Editing a nanobody against a DUF3622 protein

The surface this nanobody covers is built mostly from beta strands. One stretch is rich in acidic side chains, while a neighbouring one offers hydrophobic residues and an exposed backbone edge that another strand can pair with. It belongs to a DUF3622 domain-containing protein from Gammaproteobacteria, and the sequence here may be just one domain of it. All the structures and binding outcomes below are computed, and none has been measured.

The target: MASSTKYSVILEEDENIWTSNVVRRASRKELIVSKTETGFKTEEEAQAWGDEALKEFVEQQGTRNKRHNEKR

The starting nanobody: QVQLQESGGGLVQAGGSLRLSCTTSGFTSSIKTISWFRQAPGEEREFVGAIRWDSDTTYYADSVKGRFTISRDNAKNTFYLQMNSLKTEDTAVYYCAASKYLRINGSLYDYWGQGTQVTVSS

Predicted starting complex, target first:
């Protein structure tokens, strides 16, 4: 069982500038762009950012609480 | 070598619906992505959604998820943006764009339409 099958990283390249997108699959043919960062100079940096962002996003989803408005 | 023409813009009350069209012509065989962007006065252009030409896989900005739907009619070489539950913050000029690459939230698109105005009144 793949632990992150709903989320994936999709990279874009734009004149040697890389953009990393974390996307969530909403249905068979529909994805939601959950987080994006651009300005990476290499594919490897963009992939690394996306992989890390994906992990944090999956962790946040698993522990999400709509009442986490505590100041500490 | 690809031409894009938007249509279907107009004035609509909040909560209403509107369908935009993007008609494509020219050499489209290398195109992988059709996207919708919007730009409100004084703001930067914003990604709305995209559709892959070959698979019809769609991508949406979080701000329009559940309200906007992209589809296509291959017989008419036309892509649609169905906008439901419109809000005043959806007011903008809407553009379709096409790319030879898979694009989602990137900035470089090869071809752009002229834009169509959508105005959502309260």
């Amino acid at each position: 069982m793949a632990s992150s099958t709903k989320y994936s990283v999709i990279l874009e390249e734009d004149e040697n500038i890389w953009t990393s997108n974390v996307v969530r699959r909403a249905s068979r043919k529909e994805l939601i762009v959950s987080k994006t960062e651009t300005g990476f100079k290499t594919e490897e940096e963009a992939q690394a950012w996306g992989d890390e962002a994906l992990k944090e996003f999956v962790e946040q989803q698993g522990t999400r609480n709509k009442r986490h408005n505590e100041k500490r | 070598q690809v031409q894009l023409q938007e249509s279907g813009g107009g004035l609509v009350q909040a909560g209403g619906s509107l369908r935009l069209s993007c008609t494509t012509s020219g050499f489209t065989s290398s195109i992988k992505t059709i996207s919708w962007f919007r730009q409100a006065p004084g703001e930067e252009r914003e990604f709305v959604g995209a559709i892959r030409w070959d698979s019809d896989t769609t991508y949406y900005a979080d701000s329009v998820k559940g309200r906007f739907t992209i589809s296509r009619d291959n017989a008419k070489n036309t892509f649609y943006l169905q906008m439901n539950s419109l809000k005043t913050e959806d007011t903008a000029v809407y553009y379709c764009a096409a790319s030879k690459y898979l694009r989602i939230n990137g900035s470089l698109y090869d071809y752009w339409g002229q834009g169509t105005q959508v105005t959502v009144s309260s």

Residues are numbered sequentially along each chain, without an antibody numbering scheme. In the starting model, the binder's CDR2 residue Thr58 and framework residue Tyr60 pair backbone to backbone with target Lys29, Leu31 and Val33. The binder's CDR3 loop lies against target Ile10, Glu12, Glu13, Asp14 and Thr36. Each mutant is made from, and compared with, the best design so far, called the parent sequence.

With I104T and N105D in place, the binder is predicted to bind far worse. In the parent's CDR3, Ile104 rests against target Ile10, and Asn105 hydrogen bonds to target Thr36. The mutant has no reliable placement on the target. Losing hydrophobic surface could be responsible, as could adding a negative charge near target Glu12, but this pair cannot separate the two.

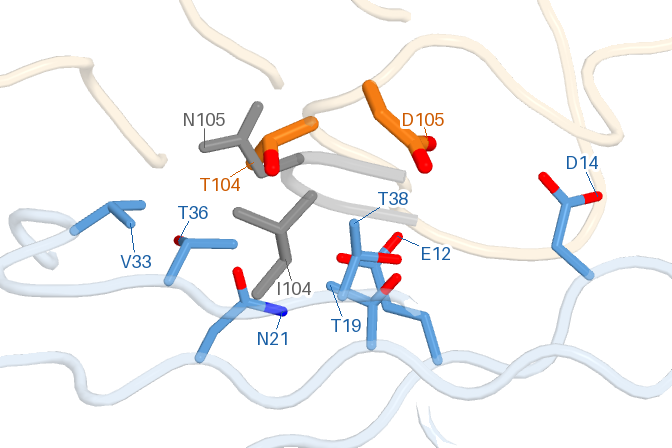
I104T and N105D laid onto the parent's pose near target Glu12, Asn21 and Thr36, with old side chains gray, new ones orange and target residues blue. The close-ups each come from a single predicted structure, whose polar contacts are dashed; some don't hold up in repeat predictions, and the text doesn't count them.

The likely effect of S107G is much weaker predicted binding. Ser107 in CDR3 has no consistent contact with the target, yet the glycine mutant finds no convincing way to sit on it. The contacts do not explain this, though glycine's flexibility may unsettle the loop.

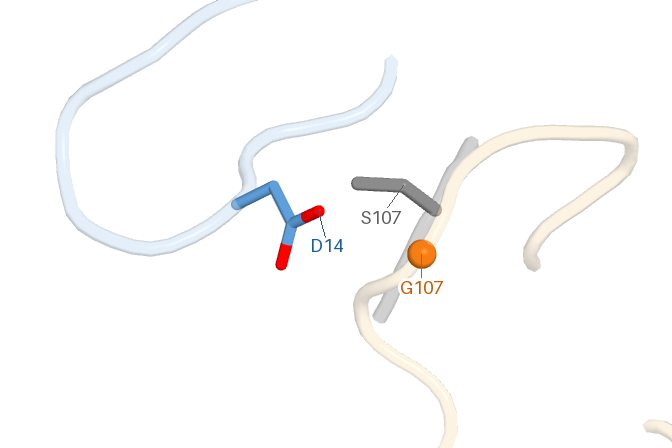
S107G laid onto the parent's pose beside target Asp14.

As for I104Q with S107K, the binder ends up with far poorer modelled binding. Glutamine puts a polar amide where isoleucine lay against target Ile10, and lysine adds a long, charged side chain at a position with no regular partner. The bound arrangement becomes uncertain, and either edit could be the cause.

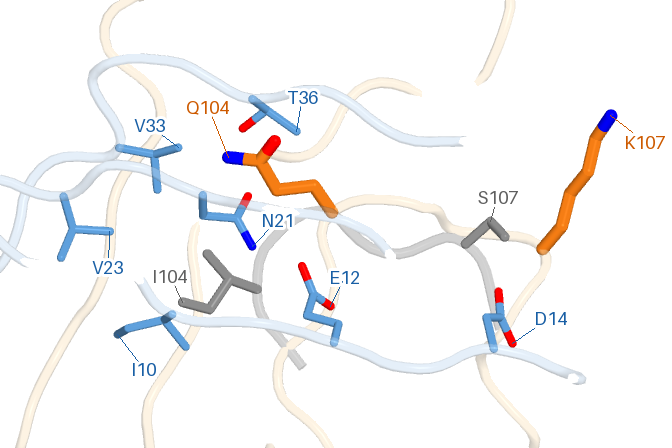
I104Q and S107K laid onto the parent's pose near target Ile10, Glu12 and Asp14.

If N105H is made, binding is expected to be poorer. The binder's Asn105 both hydrogen bonds to target Thr36 and nestles against it, while its backbone bonds to target Glu12. With histidine there is no dependable complex to inspect, but the ring may be too bulky for this spot.

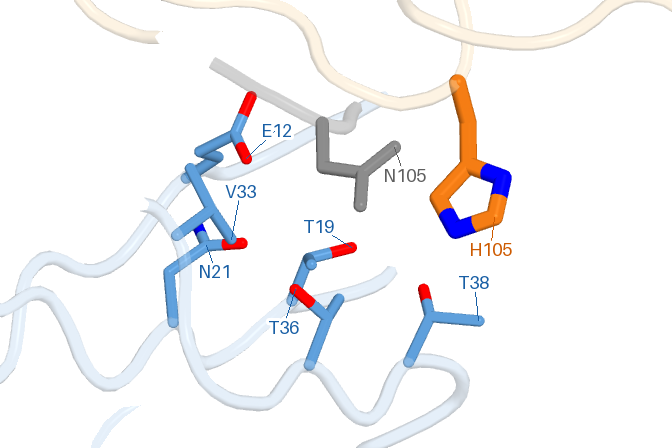
N105H laid onto the parent's pose among target Glu12, Asn21 and Thr36.

Mutant Y101R shows a gain in predicted affinity. Tyr101 in CDR3 has no lasting contact with the target, whereas arginine forms a salt bridge with target Glu13 and hydrogen bonds to its backbone. A long, positive side chain seems well suited to reaching this acidic stretch. The mutant becomes the parent sequence.

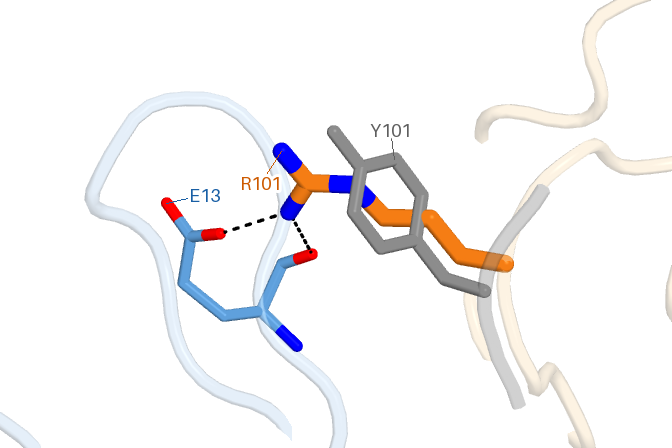
Y101R beside target Glu13.

With R103K and N105T in place, the binder is predicted to bind better. The binder's Arg103 makes a salt bridge with target Asp14 and bonds to the backbone of Glu13. Lysine gives up that backbone bond but bridges both Glu12 and Asp14. At binder position 105, threonine keeps the hydrogen bonds to target Glu12 and Thr36, adds others to Glu12 and Asn21, and leans on Val33. Its hydroxyl and methyl groups appear to match a partly polar, partly hydrophobic site. Both edits are carried forward, with the credit undivided for now.

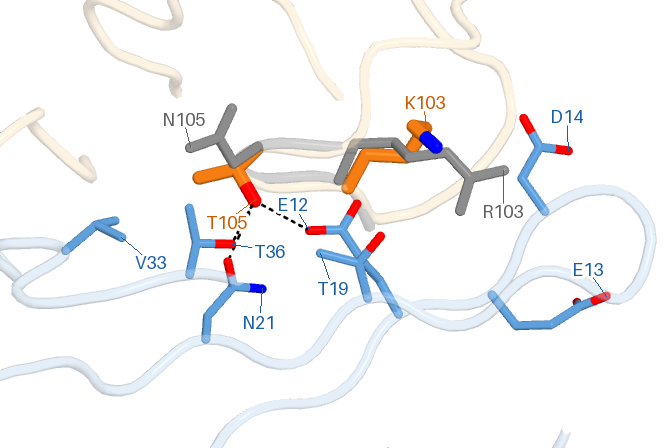
R103K and N105T with target Glu12, Asp14, Asn21, Val33 and Thr36.

The likely effect of S55D with T57V is that computed binding gets stronger. Both sit in CDR2. Residue 55 keeps its backbone hydrogen bond to target Lys29, and residue 57 only grazes target Lys29 and Leu31, before and after. Elsewhere, binder Arg101 loses a salt bridge to target Asp14 that it makes in the parent. These contacts do not account for the gain, but both edits join the parent sequence.

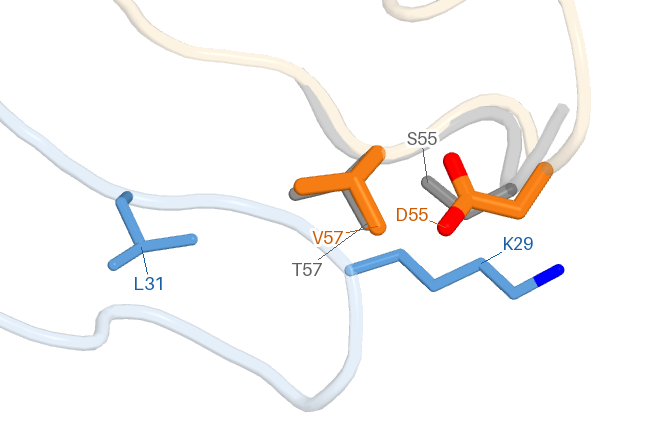
S55D and T57V next to target Lys29 and Leu31.

As for T58N with I104N, the binder ends up binding far worse in the prediction. Thr58 in CDR2 pairs with the target's strand edge and adds a side-chain bond to the backbone of target Lys29. The binder's Ile104 now lies against both Ile10 and Asn21 of the target. With both regions altered, no clear binding mode emerges, and neither edit can be singled out.

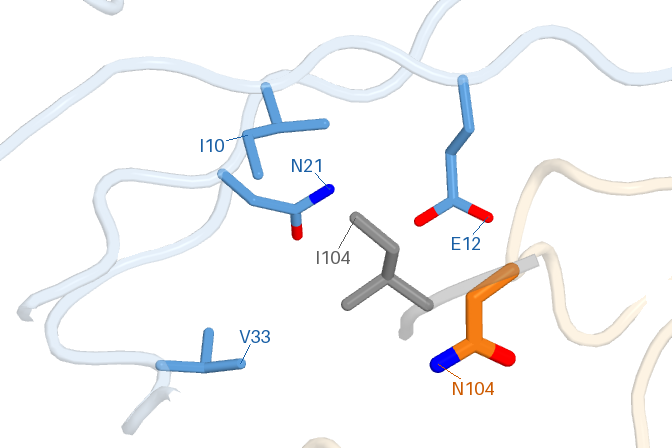
I104N, from the mutant also carrying T58N, laid onto the parent's pose near target Ile10 and Asn21.

If K103R and I104N are made, binding is expected to be much poorer. The edits replace the lysine that bridges target Glu12 and Asp14 and the isoleucine that covers target Ile10, leaving the binder's placement in doubt. Since earlier parents dock with arginine at 103, the asparagine is the likelier culprit.

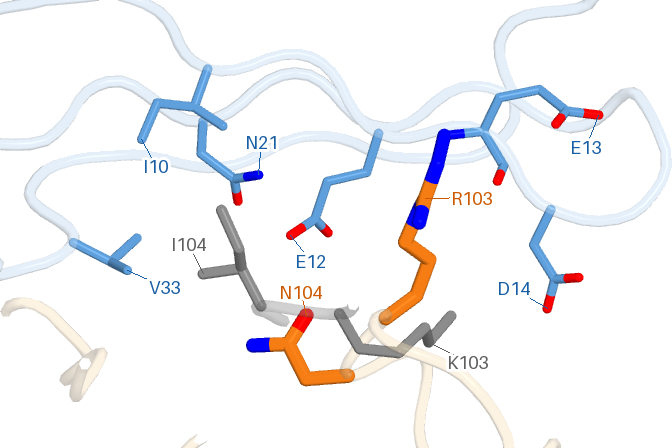
K103R and I104N near target Ile10, Glu12, Asp14 and Asn21.

The mutant carrying I104T and T105L shows a large loss in predicted affinity. The binder's Thr104 hydrogen bonds to target Glu12 and Asn21 but gives up the packing against Ile10. Its Leu105 touches target Asn21, Val33 and Thr36 but makes none of threonine's hydrogen bonds. Binder Arg101 regains its bridge to target Asp14, apparently without compensating. This suggests that the hydrophobic and polar roles of these neighbours cannot be swapped.

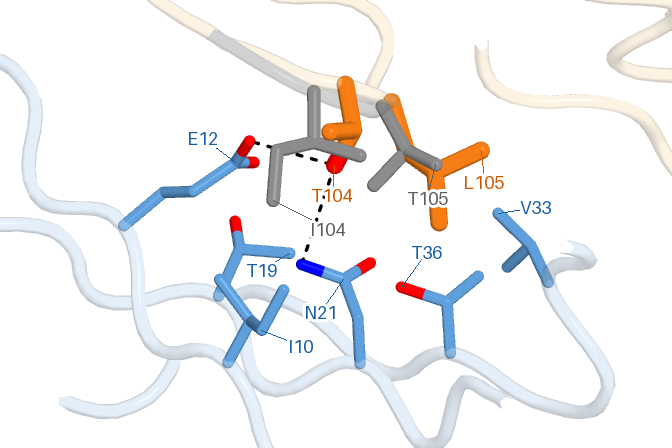
I104T and T105L among target Ile10, Glu12, Asn21, Val33 and Thr36.

With T58I and K103Y in place, the binder is modelled to bind worse. Isoleucine preserves the strand pairing but has no hydroxyl for the backbone of target Lys29. Tyrosine lies against target Asp14 and hydrogen bonds to it, at the cost of lysine's salt bridges. Either loss might outweigh the contacts gained elsewhere, which include a backbone bond between binder Asp62 and target Val33.

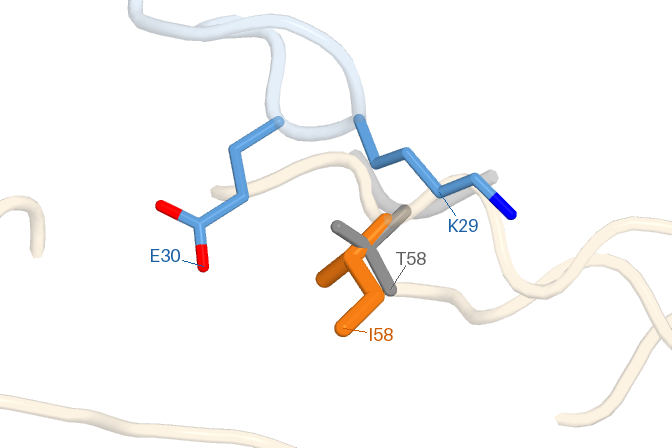
T58I, from the mutant also carrying K103Y, beside target Lys29 and Glu30.

The likely effect of Y59I with L108K is weaker predicted binding. In CDR2, isoleucine meets target Leu31 as tyrosine did. In CDR3, Leu108 rests on target Asp14 and Glu15, and lysine keeps the Asp14 contact while forming a salt bridge with Glu15. The contacts offer no clear reason for the loss, a reminder that an extra salt bridge need not improve a design.

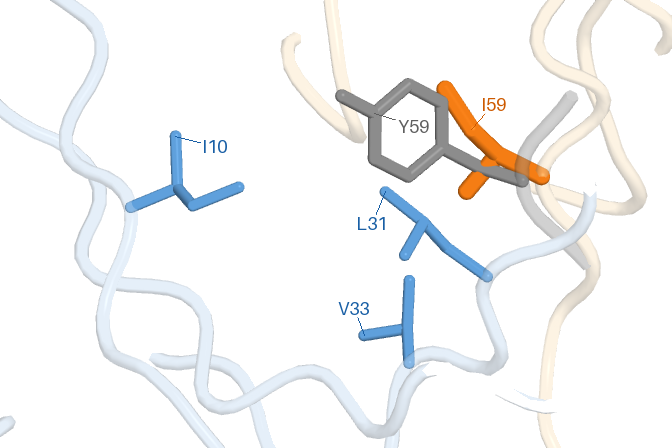
Y59I, from the mutant also carrying L108K, near target Ile10, Leu31 and Val33.

As for R101K with L108Y, the binder is predicted to bind about as well as before. Lysine lacks arginine's bond to the target backbone but bridges both Glu13 and Asp14. Tyrosine stays against target Asp14 while losing touch with Glu15. Positive charge may be what matters most at 101, although the edits could be offsetting each other. The parent sequence is unchanged.

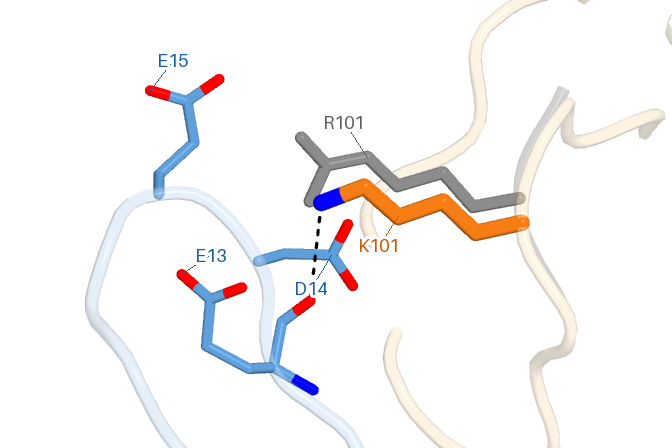
R101K, from the mutant also carrying L108Y, with target Glu13, Asp14 and Glu15.

If R101Y and K103Y are made, binding is expected to be far poorer. These edits remove the positive charges that pair with target Glu12, Glu13 and Asp14, and the mutant cannot be placed with any assurance. Neutral aromatic rings seem a poor substitute for charge along this acidic run.

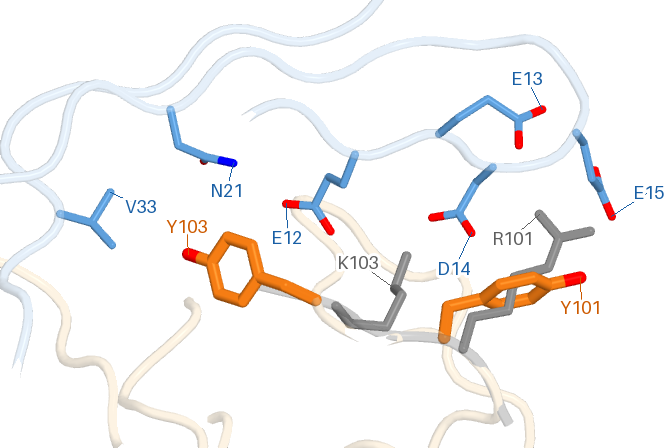
R101Y and K103Y laid onto the parent's pose along target Glu12, Glu13 and Asp14.

Mutant I104N shows a steep loss in computed affinity. Asparagine is close to isoleucine in size, but its amide is ill suited to hydrophobic packing against target Ile10, and no trustworthy complex results. This edit alone is enough for a large loss, so the earlier mutants containing it say little about T58N or K103R.

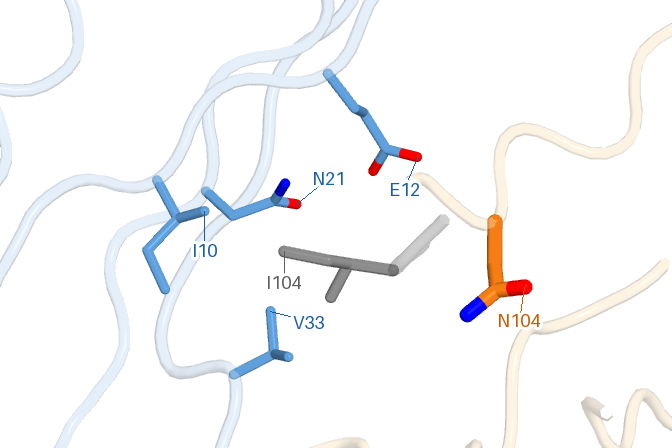
I104N laid onto the parent's pose near target Ile10, Glu12 and Asn21.

With G106S in place, the binder is predicted to bind worse. Serine keeps the backbone hydrogen bond that this CDR3 glycine makes to target Glu12, and binder Arg101 picks up a salt bridge to target Asp14. The contacts leave the loss unexplained. Perhaps the loop needs a backbone shape that glycine adopts more easily.

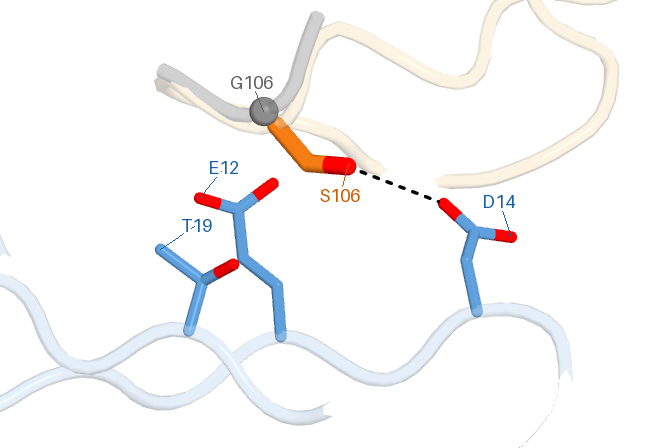
G106S near target Glu12, Asp14 and Thr19.

The likely effect of T105N is that modelled binding gets much weaker. Restoring the original asparagine retains the backbone bond to target Glu12 and the hydrogen bond to Thr36. It loses the side-chain bonds to target Glu12 and Asn21, along with the packing against Val33. This reversal isolates the value of Thr105 and suggests that it contributed to the earlier gain alongside R103K.

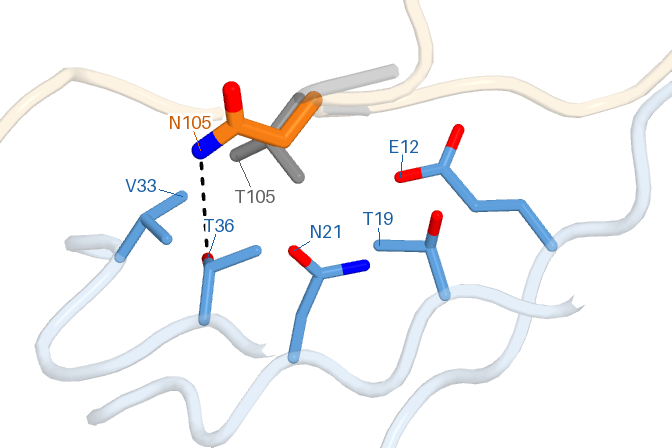
T105N among target Glu12, Asn21, Val33 and Thr36.

As for T105D, the binder ends up with far worse predicted binding. In place of threonine's hydrogen bond network, aspartate only brushes target Glu12, Thr19, Thr36 and Thr38. The binder's neighbouring Gly106 also loses its backbone bond to Glu12. Repulsion between the new carboxylate and that glutamate plausibly pushes the loop away.

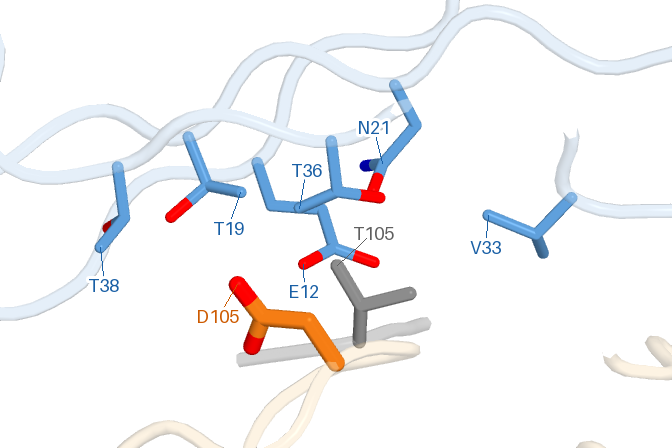
T105D with target Glu12, Thr19, Thr36 and Thr38.

If R101Y and L108F are made, binding is expected to be poorer. Tyrosine at binder position 101 again finds no stable partner, forfeiting arginine's hold on target Glu13. Phenylalanine touches target Asp14 but no longer Glu15. The result agrees with the earlier gain from Y101R, though L108F may share the blame.

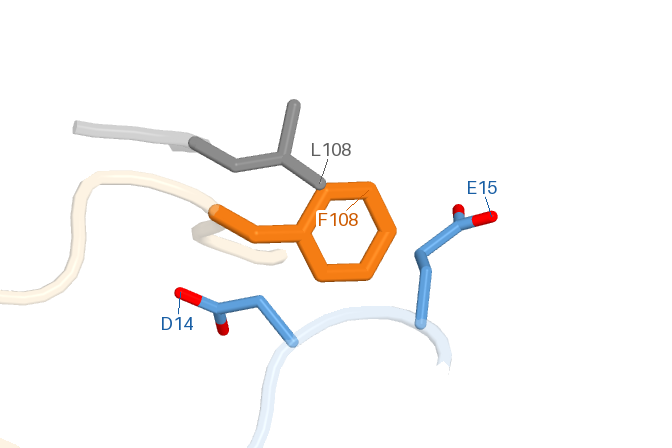
L108F, from the mutant also carrying R101Y, beside target Asp14 and Glu15.

The best design overall carries S55D, T57V, Y101R, R103K and N105T. It is predicted to bind far better than the starting nanobody, and its interface is modelled with confidence.

Its sequence: QVQLQESGGGLVQAGGSLRLSCTTSGFTSSIKTISWFRQAPGEEREFVGAIRWDDDVTYYADSVKGRFTISRDNAKNTFYLQMNSLKTEDTAVYYCAASKRLKITGSLYDYWGQGTQVTVSS

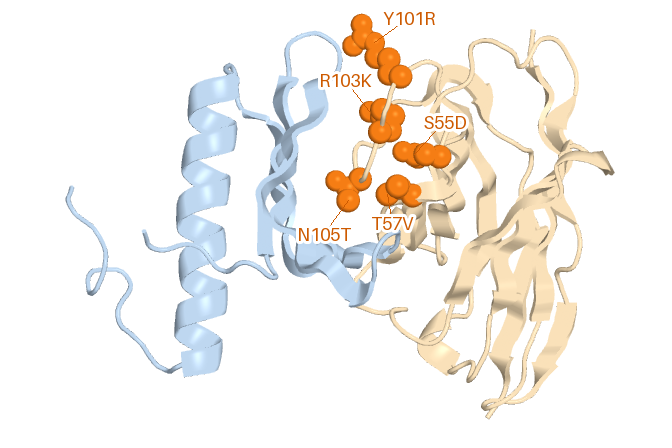
The whole final complex, with the target pale blue, the binder pale orange and the side chains that differ from the start as orange spheres.

Against this target, the predictions favor a binder that pairs with the exposed strand edge through Thr58 and Tyr60 while laying CDR3 along the acidic stretch. Near the strand pairing, they favor Asp55 and Val57 together, for reasons the contacts do not reveal. In CDR3, they favor positive side chains at 101 and 103 facing target Glu12 to Asp14, with the cleaner evidence at 101. Position 104 does best with hydrophobic isoleucine against target Ile10, and 105 with threonine, which hydrogen bonds to target Glu12, Asn21 and Thr36 while touching Val33.

The same predictions argue against polar replacements at 104, against acidic, amide or bulkier side chains at 105, and against trading the loop's positive charges for aromatic rings. They also favor keeping the binder's Gly106 and Ser107, where even small edits weaken modelled binding, possibly by disturbing the shape of the loop.